Engineer: The target is a TonB family protein from Hyphomicrobiales, possibly just one domain of it.

Target sequence: MSGPASSAAIKFQQSLLRHVSRYQRYPNAARAMHLEGTVVTQFAMARDGTLLGVWVRTSSGQLLLDKAAIETVRRAQPLPPIPPELPDRLNIHLELEF

Starting minibinder: HKVKIKSLTKATEKALKEALNNMKKQYFAVAKFLPGDEGKKFEALLKKAKDPEEVEKAFEKFLDELDEAGEKDFEKALEKKFSKFIKRFQ

Analyst: All structures and binding effects here are a model's computed estimates, and none is a measurement.

Engineer: What happens to binding if we go with L8F and E60K?

Analyst: It is predicted to weaken, with no reliable pose. In the starting baseline, binder strand residue L8 nestles against target F12, Q13, L90 and I92, and helix residue E60 forms a salt bridge with target R74. Phenylalanine may crowd the pocket, or lysine may repel R74.

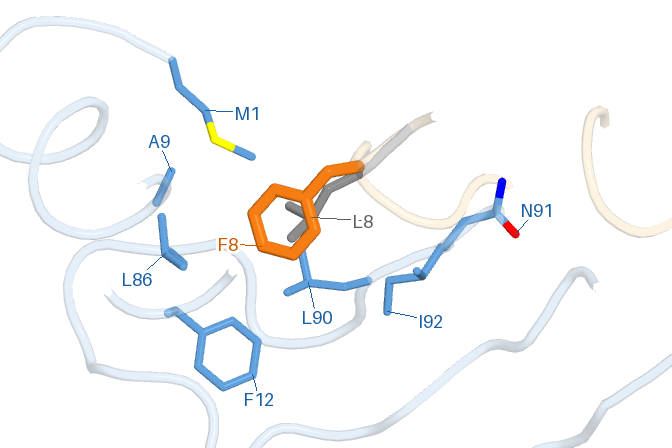
L8F near target F12, L90 and I92, with the old side chain gray, the new one orange and target residues blue. Only one of the repeated predictions is pictured each time, with dashes for its possible hydrogen bonds; only those that persist from model to model count as bonds in the text.

Engineer: Is binding increased, decreased or unchanged by V3A?

Analyst: About unchanged in the prediction, so the baseline stays. Binder V3, on the strand, rests against target L17, S21, Q24, L94 and L96. Alanine only grazes them, suggesting that this packing is not critical here.

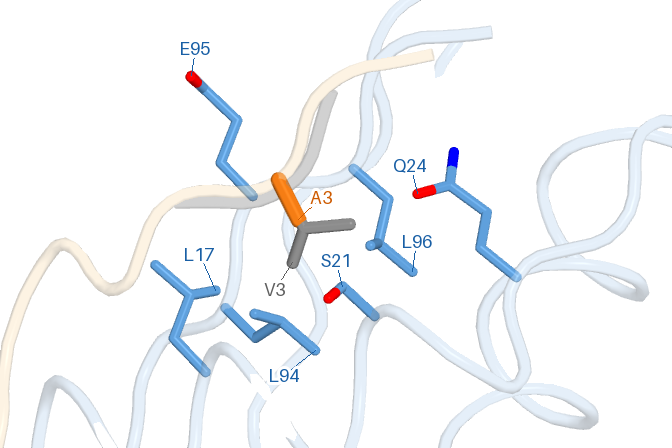
V3A beside target L17, S21, Q24, L94 and L96.

Engineer: Would you expect T9E to loosen the binder's hold?

Analyst: No, the modelled hold tightens, and T9E joins the baseline. Either residue pairs its backbone with target N91. Binder S7 gains a hydrogen bond to target H93, but the contacts don't clearly explain the benefit.

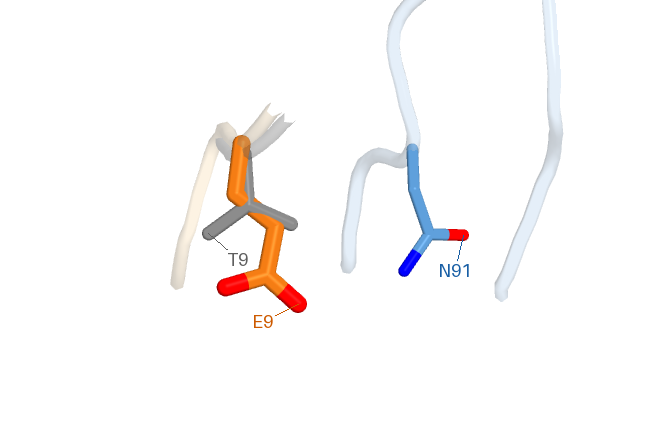
T9E next to target N91.

Engineer: What do S7K and K10E do to binding?

Analyst: It is predicted to improve, and both are kept. On the strand, binder K7 loses serine's hydrogen bond to target H93 but retains the backbone pairing and packing, while position 10 still touches target P87. Binder E18 and N22 now engage target R57, although the salt bridge to target R74 goes. Neither mutation can be credited alone.

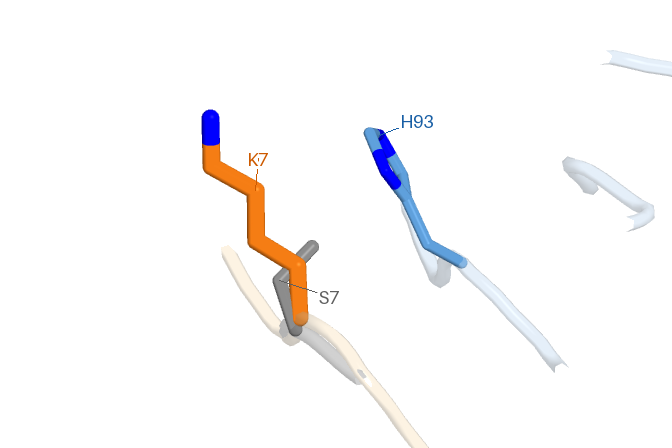
S7K alongside target H93.

Engineer: How would you classify the effect of K2R with V3L?

Analyst: Predicted binding decreases, so the baseline stands. Binder R2 adds a salt bridge to target E97, and L3 trades target L17 for V20. The bridge to target R74 returns, but binder E18 and N22 lose their bonds to target R57, which may outweigh the gains.

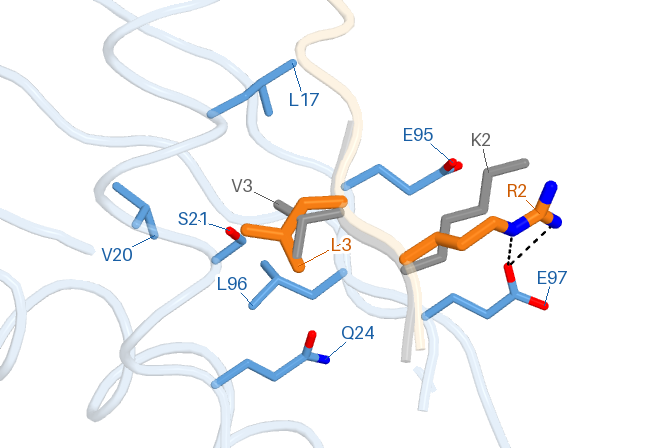
V3L and K2R near target L17, V20, L96 and E97.

Engineer: Would N22R and L78Y loosen the hold?

Analyst: No, the pair is predicted to tighten it and enters the baseline. In the binder's first helix, R22 keeps asparagine's hydrogen bond to the backbone of target R57, despite their like charges, and adds one to target T58. In the fourth helix, Y78 preserves leucine's packing against target G61 and L63 while hydrogen bonding to target S59 and D66. A ring with a hydroxyl plausibly suits this partly greasy, partly polar patch.

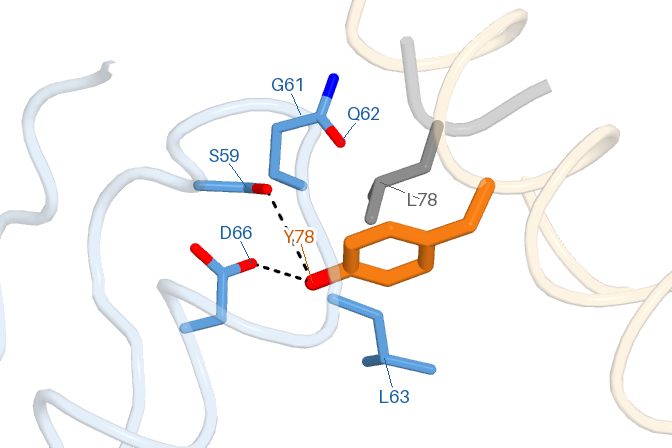
L78Y among target S59, G61, L63 and D66.

Engineer: What happens with E10W, F59W and L63V?

Analyst: Computed binding gets much weaker, and we drop them. Binder W10 still touches target P87, and W59, in the third helix, keeps target L63 and reaches K67. But the binder's own L63, shortened to valine, loses target L63, and bonds from binder R22 and Y78 to target T58 and S59 disappear. The resized side chains may unsettle the helices.

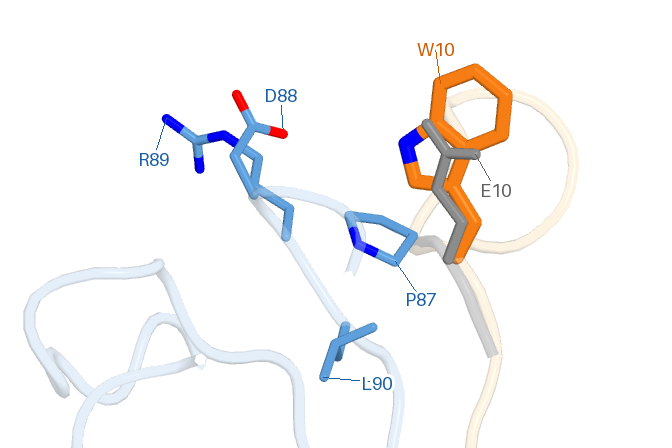
E10W near target P87, D88, R89 and L90.

Engineer: Do L63M and Y78A increase binding, decrease it or leave it unchanged?

Analyst: They decrease it in the model and are discarded. Binder positions 63 and 78 both lose steady contact, including tyrosine's hydrogen bonds, and binder F74 also leaves target L63. That exposed leucine seems to favor a hydrophobic cover.

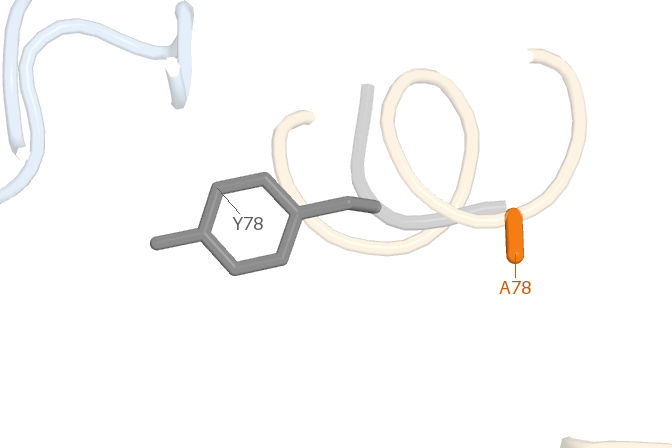
Y78A, with the old binder laid onto the new pose and no target residue close enough to draw.

Engineer: Would you expect K2R, A11V and F74H to loosen the hold?

Analyst: Yes, greatly, by prediction, so none is kept. Binder R2 retains its backbone pairing, and loop residue V11 meets target R89, L90 and N91 as alanine does. In the fourth helix, the more polar H74 gives up phenylalanine's contact with target L63, and Y78 loses its bond to target S59. Disturbing that patch is one possible cause.

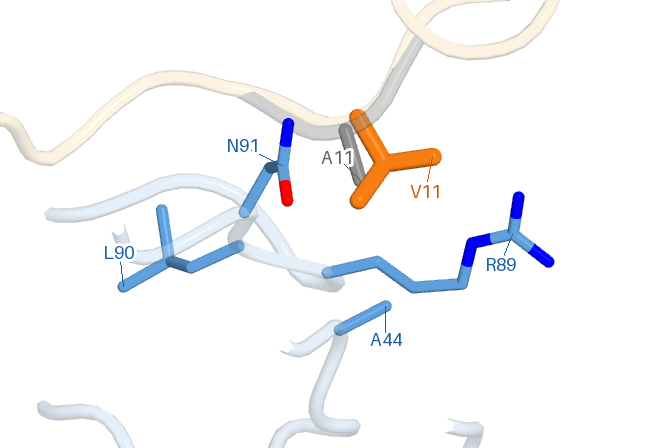
A11V beside target R89, L90 and N91.

Engineer: What if we go with V3A, M23F and E53D?

Analyst: Predicted binding falls sharply, with no dependable pose, and the baseline stays. There, binder helix residue M23 lies against target W55, while E53 touches target G53 and bonds to the backbone of target V54. V3A alone is tolerated in the starting design, so suspicion falls more on the bulky ring or the shortened acid.

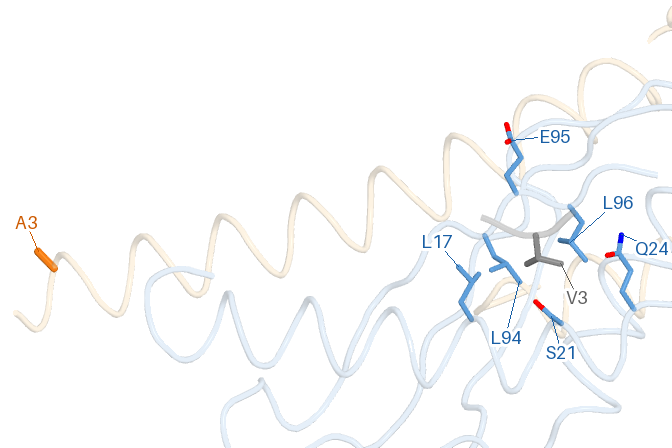
V3A near target L17, S21, L94 and L96, with the variant laid onto the earlier design's pose.

Engineer: How do you classify M23Y with P52I?

Analyst: As a large predicted decrease, so we leave them out. Both binder positions still touch target W55, and I52, in the third helix, adds target G53 and V54. Yet binder L16 loses W55, and R22 loses its backbone bond to target R57. Larger residues may fit poorly around the tryptophan.

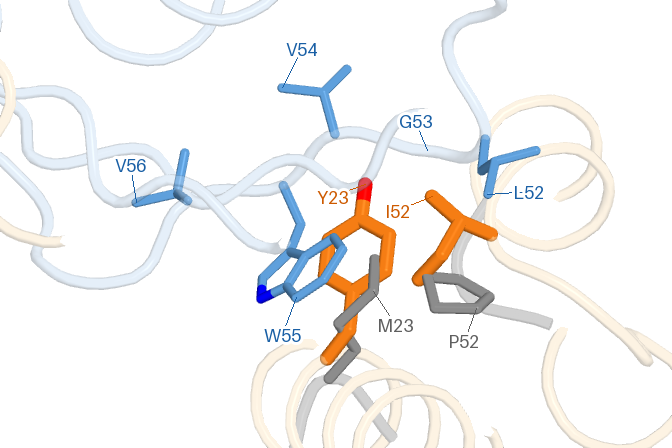
P52I and M23Y near target G53, V54 and W55, with the old binder laid onto the new pose.

Engineer: Would K4D, K57Q and E60Q loosen the hold?

Analyst: Yes, the modelled hold loosens, and the baseline remains. Binder D4 keeps its backbone pairing with target E95 but puts an acid beside an acid. In the third helix, Q57 removes a like charge near target R74, while Q60 forfeits the salt bridge to it. The unfavorable charge changes may dominate.

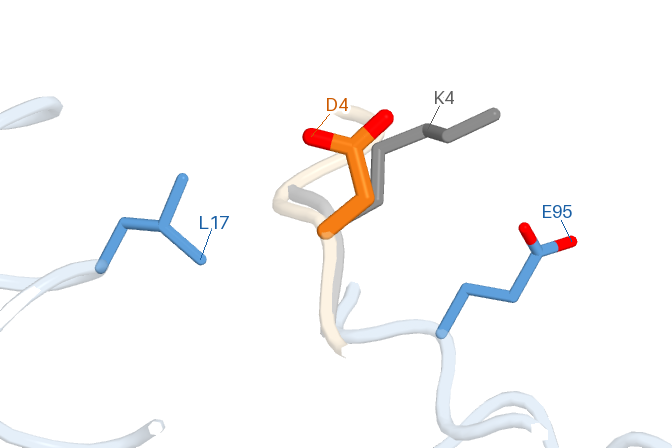
K4D near target L17 and E95.

Engineer: What happens to binding with E9R, A15M and E56D?

Analyst: It is predicted to drop steeply, in a different pose, so they are rejected. Binder position 9 loses its bonds to target N91, and helix position 15 loses its faint contact with target Q42 and N91. Binder position 56 leaves target W55 for target S2 and R57. With the pose changed, the cause is hard to isolate.

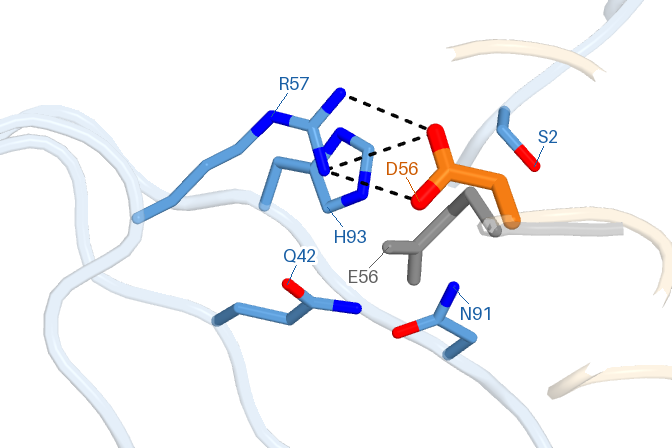
E56D near target S2, Q42 and R57, with the old binder laid onto the new pose.

Engineer: Is binding increased, decreased or unchanged by E56L and F82N?

Analyst: Decreased, the model suggests, so neither is kept. Binder E56 rests on target W55, whereas leucine only brushes it. In the fourth helix, N82 still touches target S59, as phenylalanine does, but Y78 loses its bond there. Either mutation could be responsible.

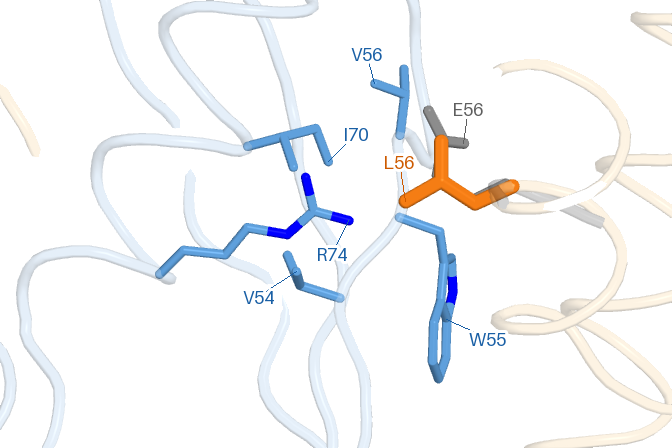
E56L near target V54, W55, I70 and R74.

Engineer: Would you expect L16M and E53R to loosen the hold?

Analyst: No, the predicted hold is about the same, and the baseline stays. In the first helix, binder M16 keeps target W55 and adds target N91. Binder R53 loses glutamate's bond to the backbone of target V54, so that bond may be dispensable, or the changes may offset.

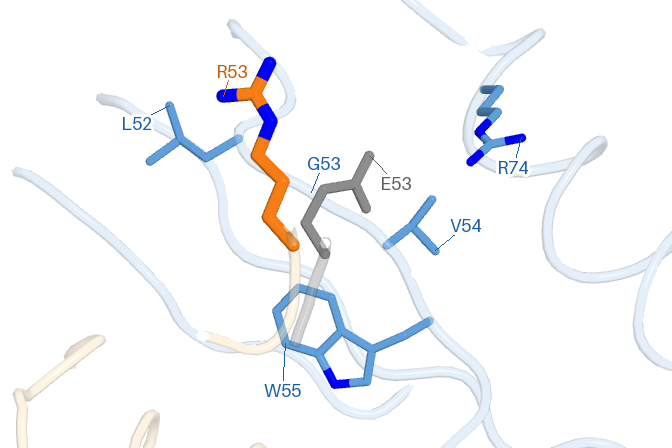
E53R near target L52, V54 and W55.

Engineer: What do E56Q, K57R and E75Q do?

Analyst: Predicted binding improves, and they become part of the baseline. Binder Q56 keeps target W55, adds I70 and hydrogen bonds to the backbone of target V56. Binder position 57 remains a positive charge near target R74. In the fourth helix, Q75 goes from grazing target L63 to bonding with the backbone of target G61 and L63. Glutamine can donate hydrogen bonds where glutamate cannot, which may contribute.

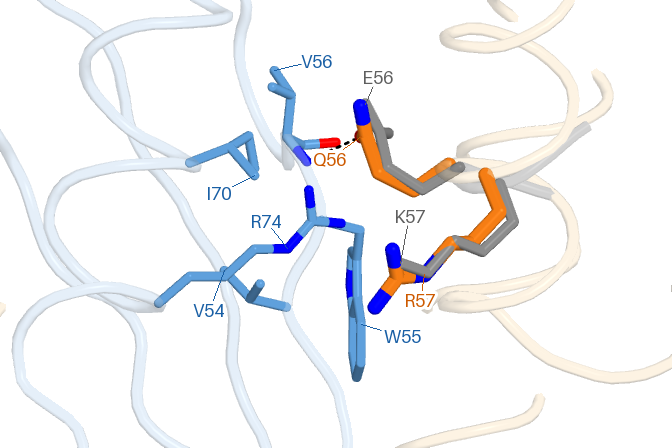
E56Q and K57R near target W55, V56, I70 and R74.

Engineer: How would you classify K2R and V3L on this baseline?

Analyst: Predicted binding is roughly unchanged, so they stay out. Binder R2 again bridges to target E97, and L3 swaps target L17 for V20, but binder K4 loses its salt bridge to target E95. The same pair fares worse earlier, so context seems to matter.

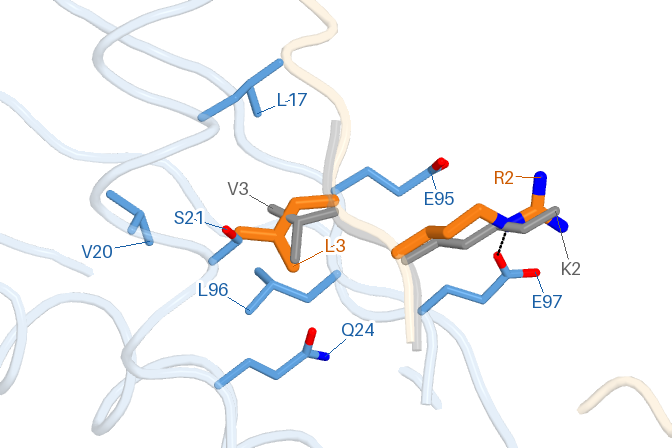
V3L and K2R beside target V20, E95, L96 and E97.

Engineer: Which design comes out best overall?

Analyst: The one carrying S7K, T9E, K10E, N22R, E56Q, K57R, E75Q and L78Y. It is predicted to bind far better than the start, with a confidently modelled interface.

Final sequence: HKVKIKKLEEATEKALKEALNRMKKQYFAVAKFLPGDEGKKFEALLKKAKDPEEVQRAFEKFLDELDEAGEKDFQKAYEKKFSKFIKRFQ

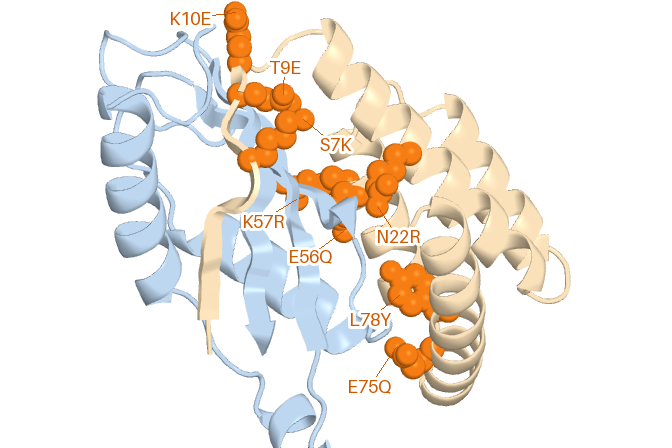
The final complex, with the target pale blue, the binder pale orange and side chains that differ from the start as orange spheres.

Engineer: What does this target want from a binder?

Analyst: The predictions favor a strand paired with target R89 through E97, with aliphatic binder I5 and L8 against the hydrophobic face around target I92, and glutamate at binder position 9. Around target W55 they favor modest nonpolar side chains: binder L16, A19, M23 and P52. Target L63 suits a cover of binder F59, L63, F74 and Y78.

At the edges, the favored design has hydrogen bond donors, binder R22, Q56, Q75 and Y78, and acids, binder E18 and E60, facing target R57 and R74. The predictions argue against aromatics at binder position 23, stripping the cover from target L63, losing the acid at binder position 60 or adding one beside target E95, though each warning comes from combined mutations.